Swapping residues in a nanobody against Crossiella UbiE

The target was the ubiquinone/menaquinone biosynthesis C-methylase UbiE from Crossiella, possibly a single domain of it: MSSPTRQRLDSWLLGLDVKRYYSEMADRIAGLPDGPILEIPAGNGPLFKQAAGYRDRGPWIFADLSWHLLKQLAAKVEAVGAKRHLIIRADACALPIVDGTMAGAVSMFGIHCFHDKSAVFGELRRVVSEEGQIAVSTLTTDGHKLSQYYHQMSQKDGTFAPDNSWAEISTAARGQGLELHGTTGLGSARVFTARPKIHS

The starting nanobody, numbered sequentially along its chain, was: QVQLVESGGGLVQAGDSLRLSCAASGRILSSYILGWFRQAPGKERERVASIFWSADITDYADSVKGRFTISRDNAKRTLYLQMNTLKPEDTAVYYCAAFRLFFEDYWGQGTQVTVSS

A model of the two together, with the target as the first chain:
């Protein structure tokens, strides 16, 4: 994470209170059921130091496509002596995880980078138990003009995927049998909990 | 991989103008934001001005508005800071930087600007 001066620039561009963002995600992670937790994309673990839940939760599976970022994550996890964990290189659209075996999942600032959002949400729904919960945050195109411009340039660079409106993201999640709870808007970001939809 | 090299610093009198240049090499993506930062002795580094690589969208610190102008020349891969009506308070090491939000950032080595009264 960059200096305080860099954090002010991030807030300006995204309309995002970074401290509140981490607090909102930490609260949702703390509320996950006990048991195995998947994080995807795990990146280099930027949430790891911000969320108290990491120290008391587990076992963890941390997944990402970038081996470079996973090496950075592994160093952080080893340095703090975290509970049992597994680090895997995996495609979020085809996770090597058995149906219903995860108590929860975390996706932090990742959905806007996936082209097939329905496939990602489908996999998240598949791997969590029926009583499971998924803590999600994502950037959207629903922020102020400057954040929309930055989003467009990131899409042009190939870093962000297309189709990142809140309507498109939430529709993709609901289309995969997820109910969305506690949706909070933080500038261009959305933070929410998703749960498997229950039939009666 | 982006490399940044500042030039144009020096010793000037209050009221003078000075123009800083920052030569960029490497791949600069359309989402990059470029900026000038400064650090006076005993103070934290502060943002002076920023500009998108792909558009003339700028932002300035209140202390330099109306006196400083950030600009870029994409063909020459160069960022500029025109500093007019310099004050002793503008004395600092000035750094060029390039960022993408939530990704790596790149910094130059800095160039000293000293404004005597």
């Amino acid at each position: 994470m960059s200096s305080p001066t860099r954090q002010r620039l991030d807030s300006w561009l995204l309309g995002l209170d970074v401290k509140r963002y981490y607090s909102e995600m930490a609260d949702r992670i703390a509320g996950l059921p006990d048991g195995p937790i998947l994080e995807i994309p795990a990146g280099n673990g930027p949430l790891f130091k911000q969320a108290a839940g990491y120290r008391d939760r587990g076992p963890w599976i941390f997944a990402d496509l970038s081996w470079h970022l996973l090496k950075q994550l592994a160093a952080k996890v080893e340095a703090v002596g975290a509970k049992r964990h597994l680090i895997i290189r995996a495609d979020a659209c085809a996770l090597p995880i058995v149906d219903g075996t995860m108590a929860g999942a975390v996706s932090m600032f990742g959905i806007h980078c996936f082209h097939d959002k329905s496939a990602v949400f489908g996999e998240l729904r598949r791997v969590v138990s029926e009583e499971g919960q998924i803590a999600v945050s994502t950037l959207t195109t629903d922020g102020h003009k400057l954040s929309q411009y930055y989003h467009q340039m990131s899409q042009k660079d190939g870093t962000f995927a297309p189709d990142n409106s809140w309507a498109e993201i939430s529709t993709a999640a609901r289309g995969q049998g997820l109910e969305l709870h506690g949706t909070t808007g933080l500038g261009s970001a959305r933070v929410f909990t998703a749960r498997p939809k229950i039939h009666s | 991989q982006v490399q940044l090299v500042e030039s144009g610093g020096g010793l000037v009198q209050a009221g003078d103008s000075l123009r800083l240049s920052c030569a960029a090499s490497g791949r600069i993506l359309s989402s990059y934001i470029l900026g000038w930062f400064r650090q006076a002795p005993g103070k934290e580094r502060e943002r002076v001005a920023s500009i998108f690589w792909s558009a003339d969208i700028t932002d300035y610190a209140d202390s330099v508005k109306g006196r400083f102008t950030i600009s870029r020349d994409n063909a020459k891969r160069t960022l500029y800071l025109q500093m007019n009506t310099l004050k002793p308070e503008d004395t600092a090491v000035y750094y060029c930087a390039a960022f993408r939000l939530f990704f790596e950032d790149y910094w130059g080595q800095g160039t000293q600007v000293t404004v005597s009264s």

All structures and binding effects here were computed, and only experiments could confirm them.

The first variant put glycine in place of Ser54, a CDR2 residue that hydrogen-bonded to the target's Tyr149 through both backbone and side chain. What this did to predicted binding was weaken it greatly. No reliable pose emerged. Glycine lacks the hydroxyl and loosens the backbone, and either could have undone the hold on Tyr149.

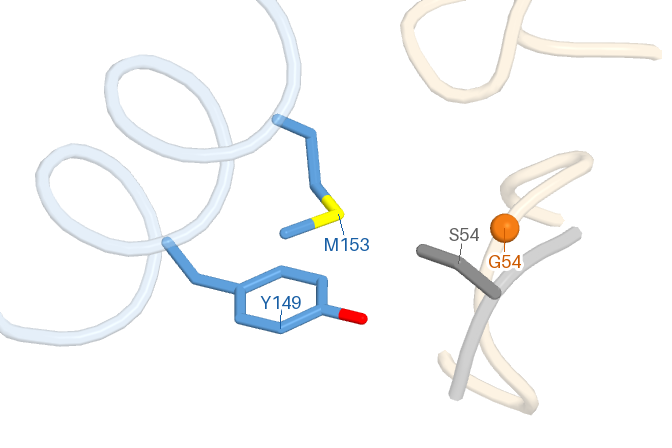
Glycine (orange) in place of Ser54 (gray), with the target's Tyr149 and Met153 (blue). Throughout, dashed lines are the polar contacts of just the one model drawn; the text goes by what most predictions agree on, which may be fewer bonds.

Asparagine went in place of Ser31 in CDR1, which lay against the target's Met153 and Ser154 and hydrogen-bonded twice to Asp157. With it introduced, the computed verdict was impairment. Asn31 touched Tyr150 and Met153 and hydrogen-bonded to Ser154, but lost both bonds to Asp157. Serine's short reach probably suited that carboxylate better.

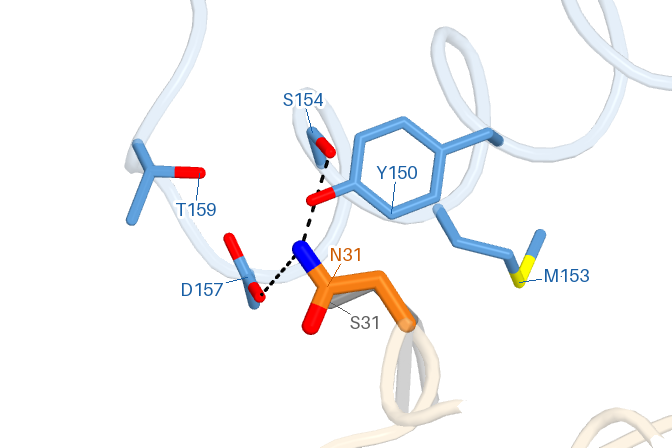
Asparagine in place of Ser31, with the target's Tyr150, Met153, Ser154 and Asp157.

Next came valine in place of Ala55, a CDR2 residue resting on the target's Tyr149. On a quick pass, it seemed to hurt predicted binding. Val55 made no lasting contact, and neighboring Ser54 lost its backbone hydrogen bond to Tyr149, suggesting that the loop sat less well.

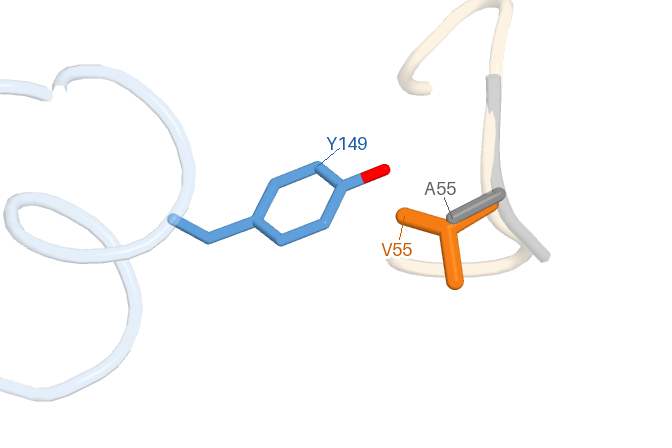
Valine in place of Ala55, with the target's Tyr149.

Alanine was tried in place of Asp105 in CDR3, which formed a salt bridge with the target's Arg6. The swap left predicted binding about as it was. Ala105 only grazed Arg6, so the bridge apparently contributed little, as is common for charge pairs exposed to water. The swap was not kept.

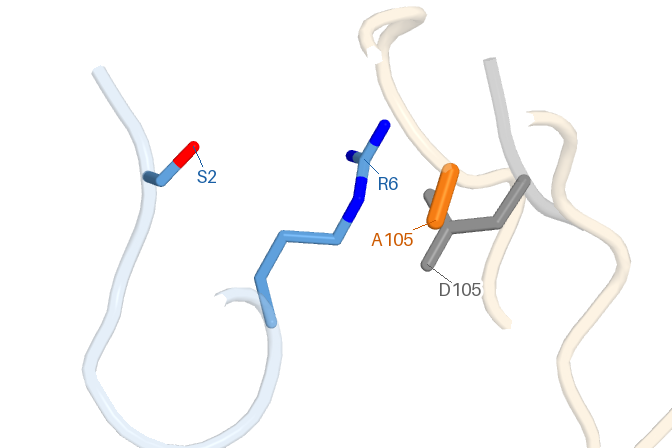
Alanine in place of Asp105, with the target's Ser2 and Arg6.

Serine went in place of Ile57, whose CDR2 side chain lay against the target's Leu146 and Tyr149. The computed verdict was severe impairment. The nanobody could no longer be placed with confidence. A small polar residue was probably a poor cover for this hydrophobic stretch of helix.

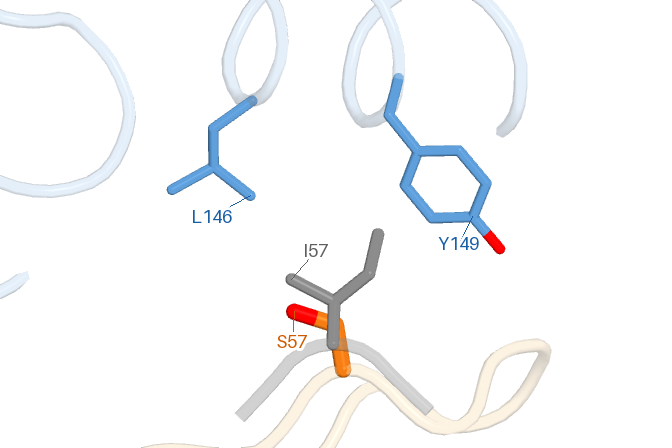
Serine in place of Ile57, with the target's Leu146 and Tyr149.

Another variant had glutamate in place of Asp105, the salt-bridge partner of the target's Arg6. It seemed binding-neutral in the prediction. Glu105 kept the bridge, touched the target's Met1 and hydrogen-bonded to its backbone, while the binder's Ser30 settled against Met153. Contacts with a chain end, often mobile, may be worth little. Asp105 stayed.

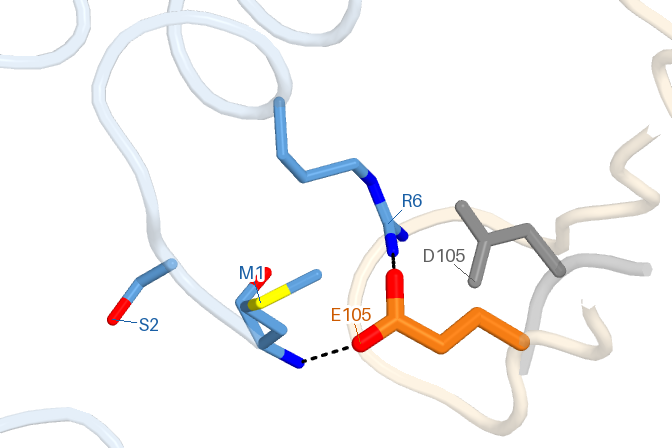
Glutamate in place of Asp105, with the target's Met1, Ser2 and Arg6.

Tyrosine was put in place of Phe52 in CDR2, whose ring sat among the target's Leu13, Leu146, Tyr149 and Tyr150. What it did to modelled binding was weaken it sharply. The complex had no dependable arrangement. The only addition was a hydroxyl, which this largely hydrophobic site probably could neither fit nor hydrogen-bond.

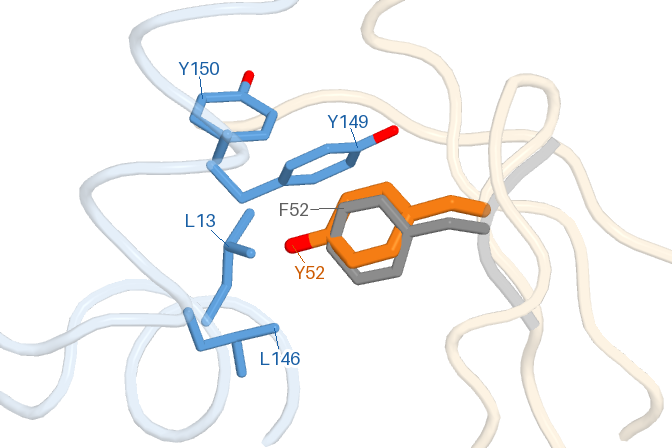
Tyrosine in place of Phe52, with the target's Leu13, Leu146, Tyr149 and Tyr150.

Phenylalanine went in place of Ser31, the residue beside the target's Met153 and Ser154 that bonded to Asp157. The predicted verdict was heavy impairment. No trustworthy pose was found. The ring was bulky and could not replace the hydroxyl's bond, so together with asparagine it suggested a tight, polar site.

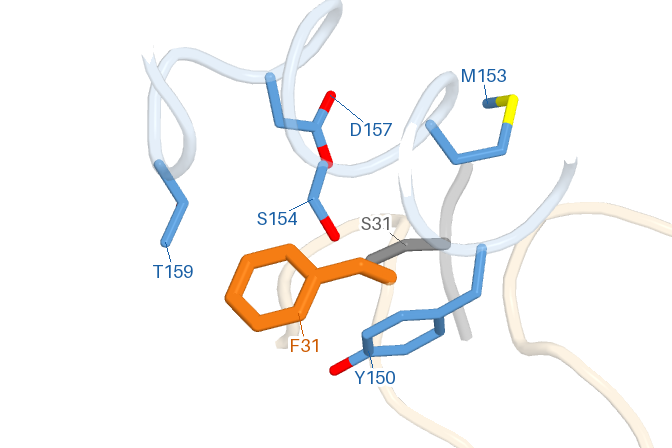
Phenylalanine in place of Ser31, with the target's Tyr150, Met153, Ser154 and Asp157.

Methionine was tried in place of Ala55, which leaned on the target's Tyr149. At a glance, it seemed to hurt computed binding. The pose was too uncertain for contacts to explain why. The starting nanobody remained the best design so far.

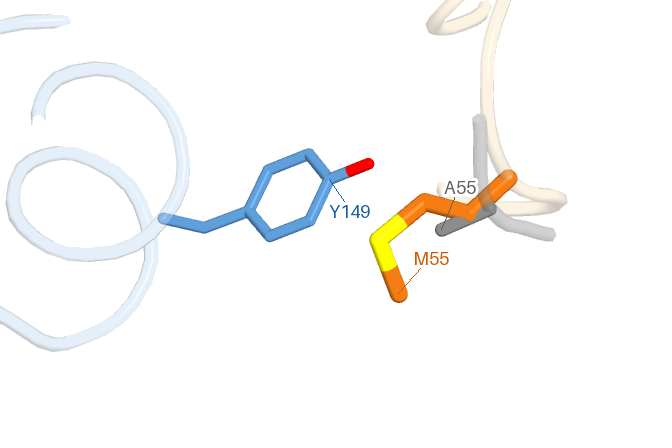
Methionine in place of Ala55, with the target's Tyr149.

Valine went in place of Ile33, a CDR1 residue touching the target's Leu13 and Tyr150. Its predicted effect was to leave binding roughly as it was. Val33 still met Leu13 but no longer reached Tyr150, a contact that was apparently dispensable. Ile33 was retained.

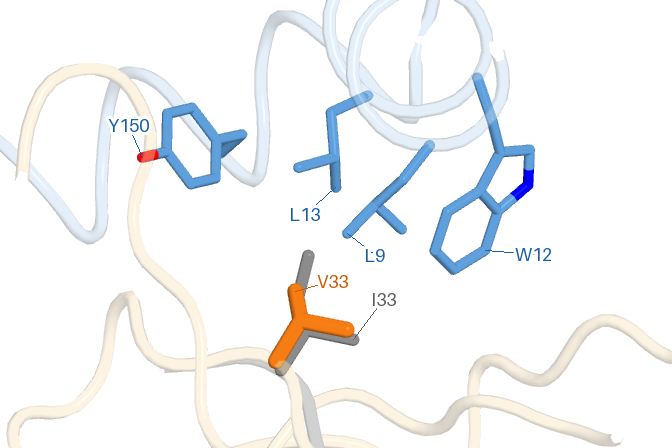
Valine in place of Ile33, with the target's Leu13 and Tyr150.

Glutamate was put in place of Phe102 in CDR3, which rested on the target's Leu14 and Phe109. The computed verdict was essentially no change. Glu102 stayed against Phe109, left Leu14 and hydrogen-bonded to His112, while the binder's Ser30 lost its bond to the backbone of Met153. Gains and losses may have cancelled, and the swap was set aside.

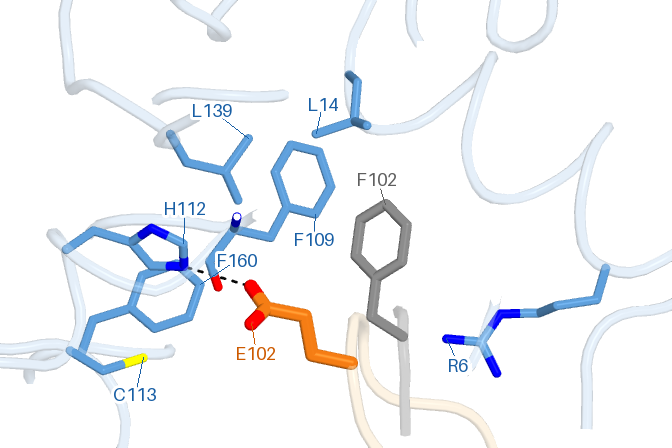
Glutamate in place of Phe102, with the target's Leu14, Phe109 and His112.

Valine then went in place of Phe102, again replacing the ring that met the target's Leu14 and Phe109. On a quick pass, it seemed neutral for predicted binding. Val102 merely brushed Arg6 and Asp10. With two such different replacements tolerated, this pose probably depended little on the ring. Phe102 stayed.

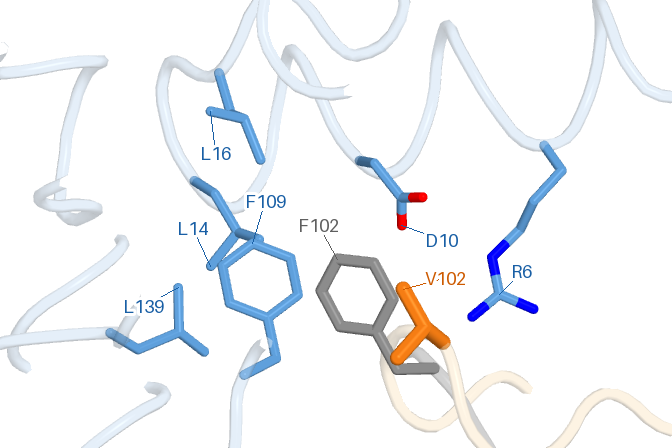
Valine in place of Phe102, with the target's Arg6, Asp10, Leu14 and Phe109.

Lysine was tried in place of Arg100 in CDR3, which hydrogen-bonded to the target's Thr159 and, through its backbone, to Arg6. What this did to predicted binding was strengthen it. Lys100 gave up Arg6 but hydrogen-bonded to Tyr150, Ser154 and Thr159 and lay along Thr159 and Phe160. Its compact amine probably fitted among the three hydroxyls better than arginine's broad, flat tip. This became the best design so far.

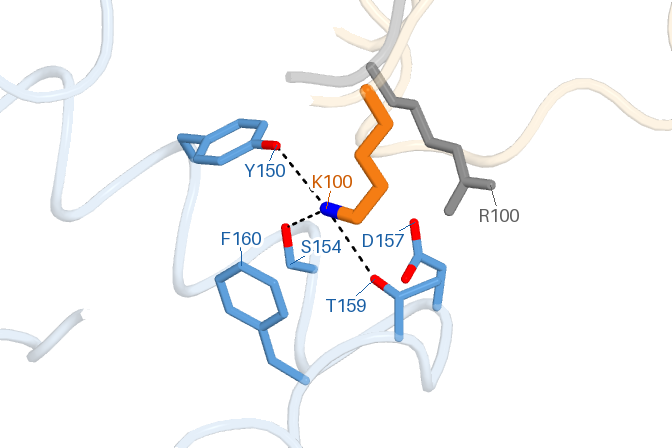
Lysine in place of Arg100, with the target's Tyr150, Ser154, Thr159 and Phe160.

On that design, tryptophan went in place of Ser30 in CDR1, which by then only skimmed the target's Met153 and Asp157. The computed verdict was improvement. Trp30 rested on Met153, and its backbone hydrogen-bonded to Asp157. The binder's Ser54 also met Met153, though its Phe103 left Thr159. The large ring likely covered methionine surface that serine could not. The swap was carried forward with Lys100.

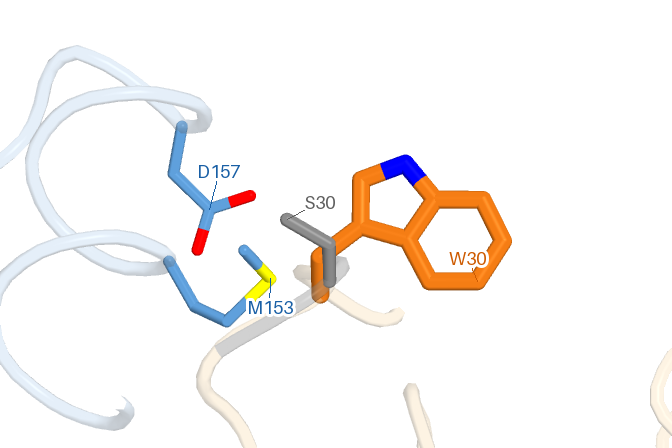
Tryptophan in place of Ser30, with the target's Met153 and Asp157.

Glutamate was then put in place of Phe99, a CDR3 residue lying on the target's Leu9. It seemed to help predicted binding. Glu99 itself hardly reached Arg8 and Asp10, but the pose shifted. The binder's Ile33 moved from Leu13 to Leu9 and Asp10, and its Phe52 gained Met153, while its Leu29 left Asp157 and its Ser31 left Tyr150. The benefit may have come from this reseating, since glutamate's own contacts did not explain it. Glu99 joined the best design so far.

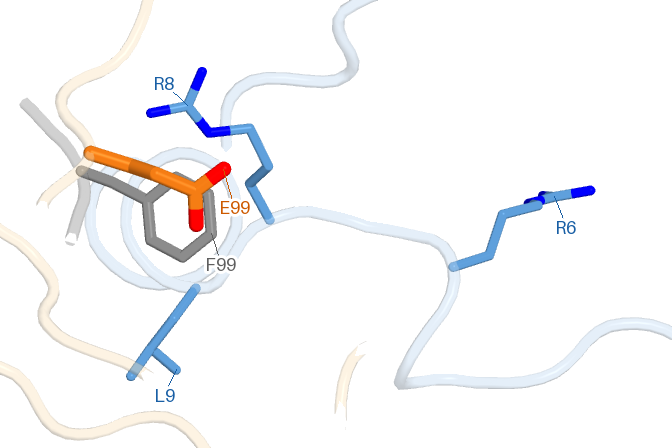
Glutamate in place of Phe99, with the target's Arg6, Arg8 and Leu9.

Isoleucine went in place of Ala55, now only in faint contact with the target's Tyr149. The swap left modelled binding about where it was. Ile55 leaned on Tyr149, but the binder lost Ser54's backbone bond to that residue, Phe52's contact with Met153 and Ile57's with Leu13. The added packing perhaps just offset these losses. Ala55 stayed.

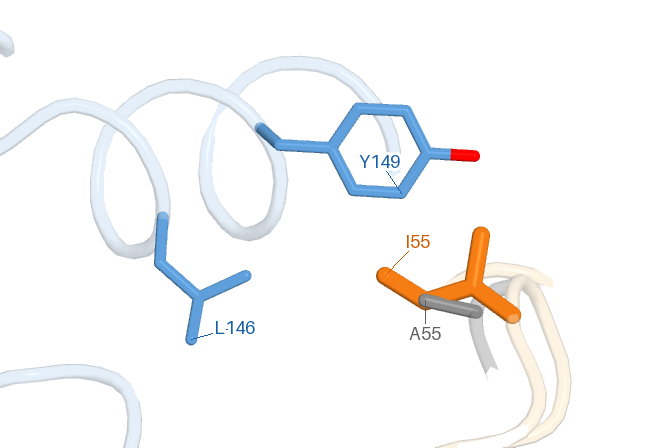
Isoleucine in place of Ala55, with the target's Leu146 and Tyr149.

Glutamine was tried in place of Leu101 in CDR3, which touched the target's Ser11 and Val18 and hydrogen-bonded to Asp10 through its backbone. The predicted verdict was impairment. Gln101 kept that bond, met Arg8 and Leu14, and hydrogen-bonded to Arg8. The pose shifted, bringing some contacts elsewhere and parting the binder's Arg47 from the like-charged Arg8, but pulling its Phe52 off Met153 and loosening its Ser54 from Tyr149. Leucine's nonpolar fit had probably helped hold the better seating, and it was retained.

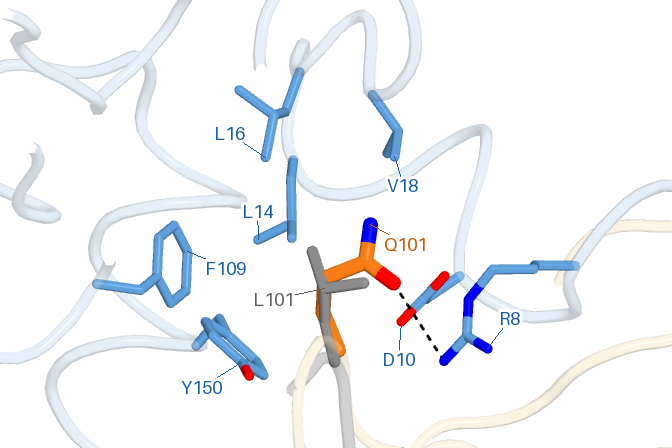
Glutamine in place of Leu101, with the target's Arg8, Asp10, Leu14 and Val18.

The best design overall carried Trp30, Glu99 and Lys100. It had a confidently modelled interface and was predicted to bind far better than the starting nanobody.

Its sequence was: QVQLVESGGGLVQAGDSLRLSCAASGRILWSYILGWFRQAPGKERERVASIFWSADITDYADSVKGRFTISRDNAKRTLYLQMNTLKPEDTAVYYCAAEKLFFEDYWGQGTQVTVSS

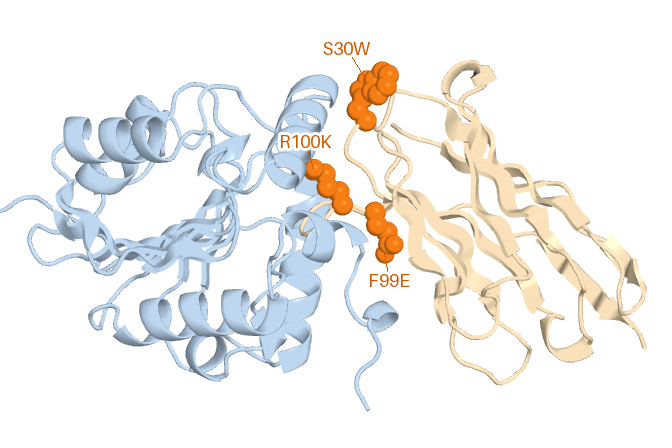
The final complex, with the target in pale blue, the binder in pale orange and side chains differing from the start as orange spheres.

The predictions favored a close hold on the target's helix from Leu146 to Asp157, together with Leu9 and Leu13 on the helix near its N-terminus. On the binder, hydrophobic Phe52 and Ile57 bridged those surfaces, while the small hydroxyl side chains of Ser31 and Ser54 suited Asp157 and Tyr149. A large aromatic at position 30 covered the target's Met153, and lysine at 100 reached the hydroxyls of its Tyr150 and Ser154. Leucine was preferred to glutamine at 101, and glutamate to phenylalanine at 99, the latter perhaps through the pose it allowed.

The predictions argued against an added hydroxyl at binder position 52, a small polar residue at 57, glycine at 54 and larger side chains at 31. Nothing tried at 55 beat alanine. Positions 33, 102 and 105 tolerated their swaps without gain, though these were tested only before the pose shifted.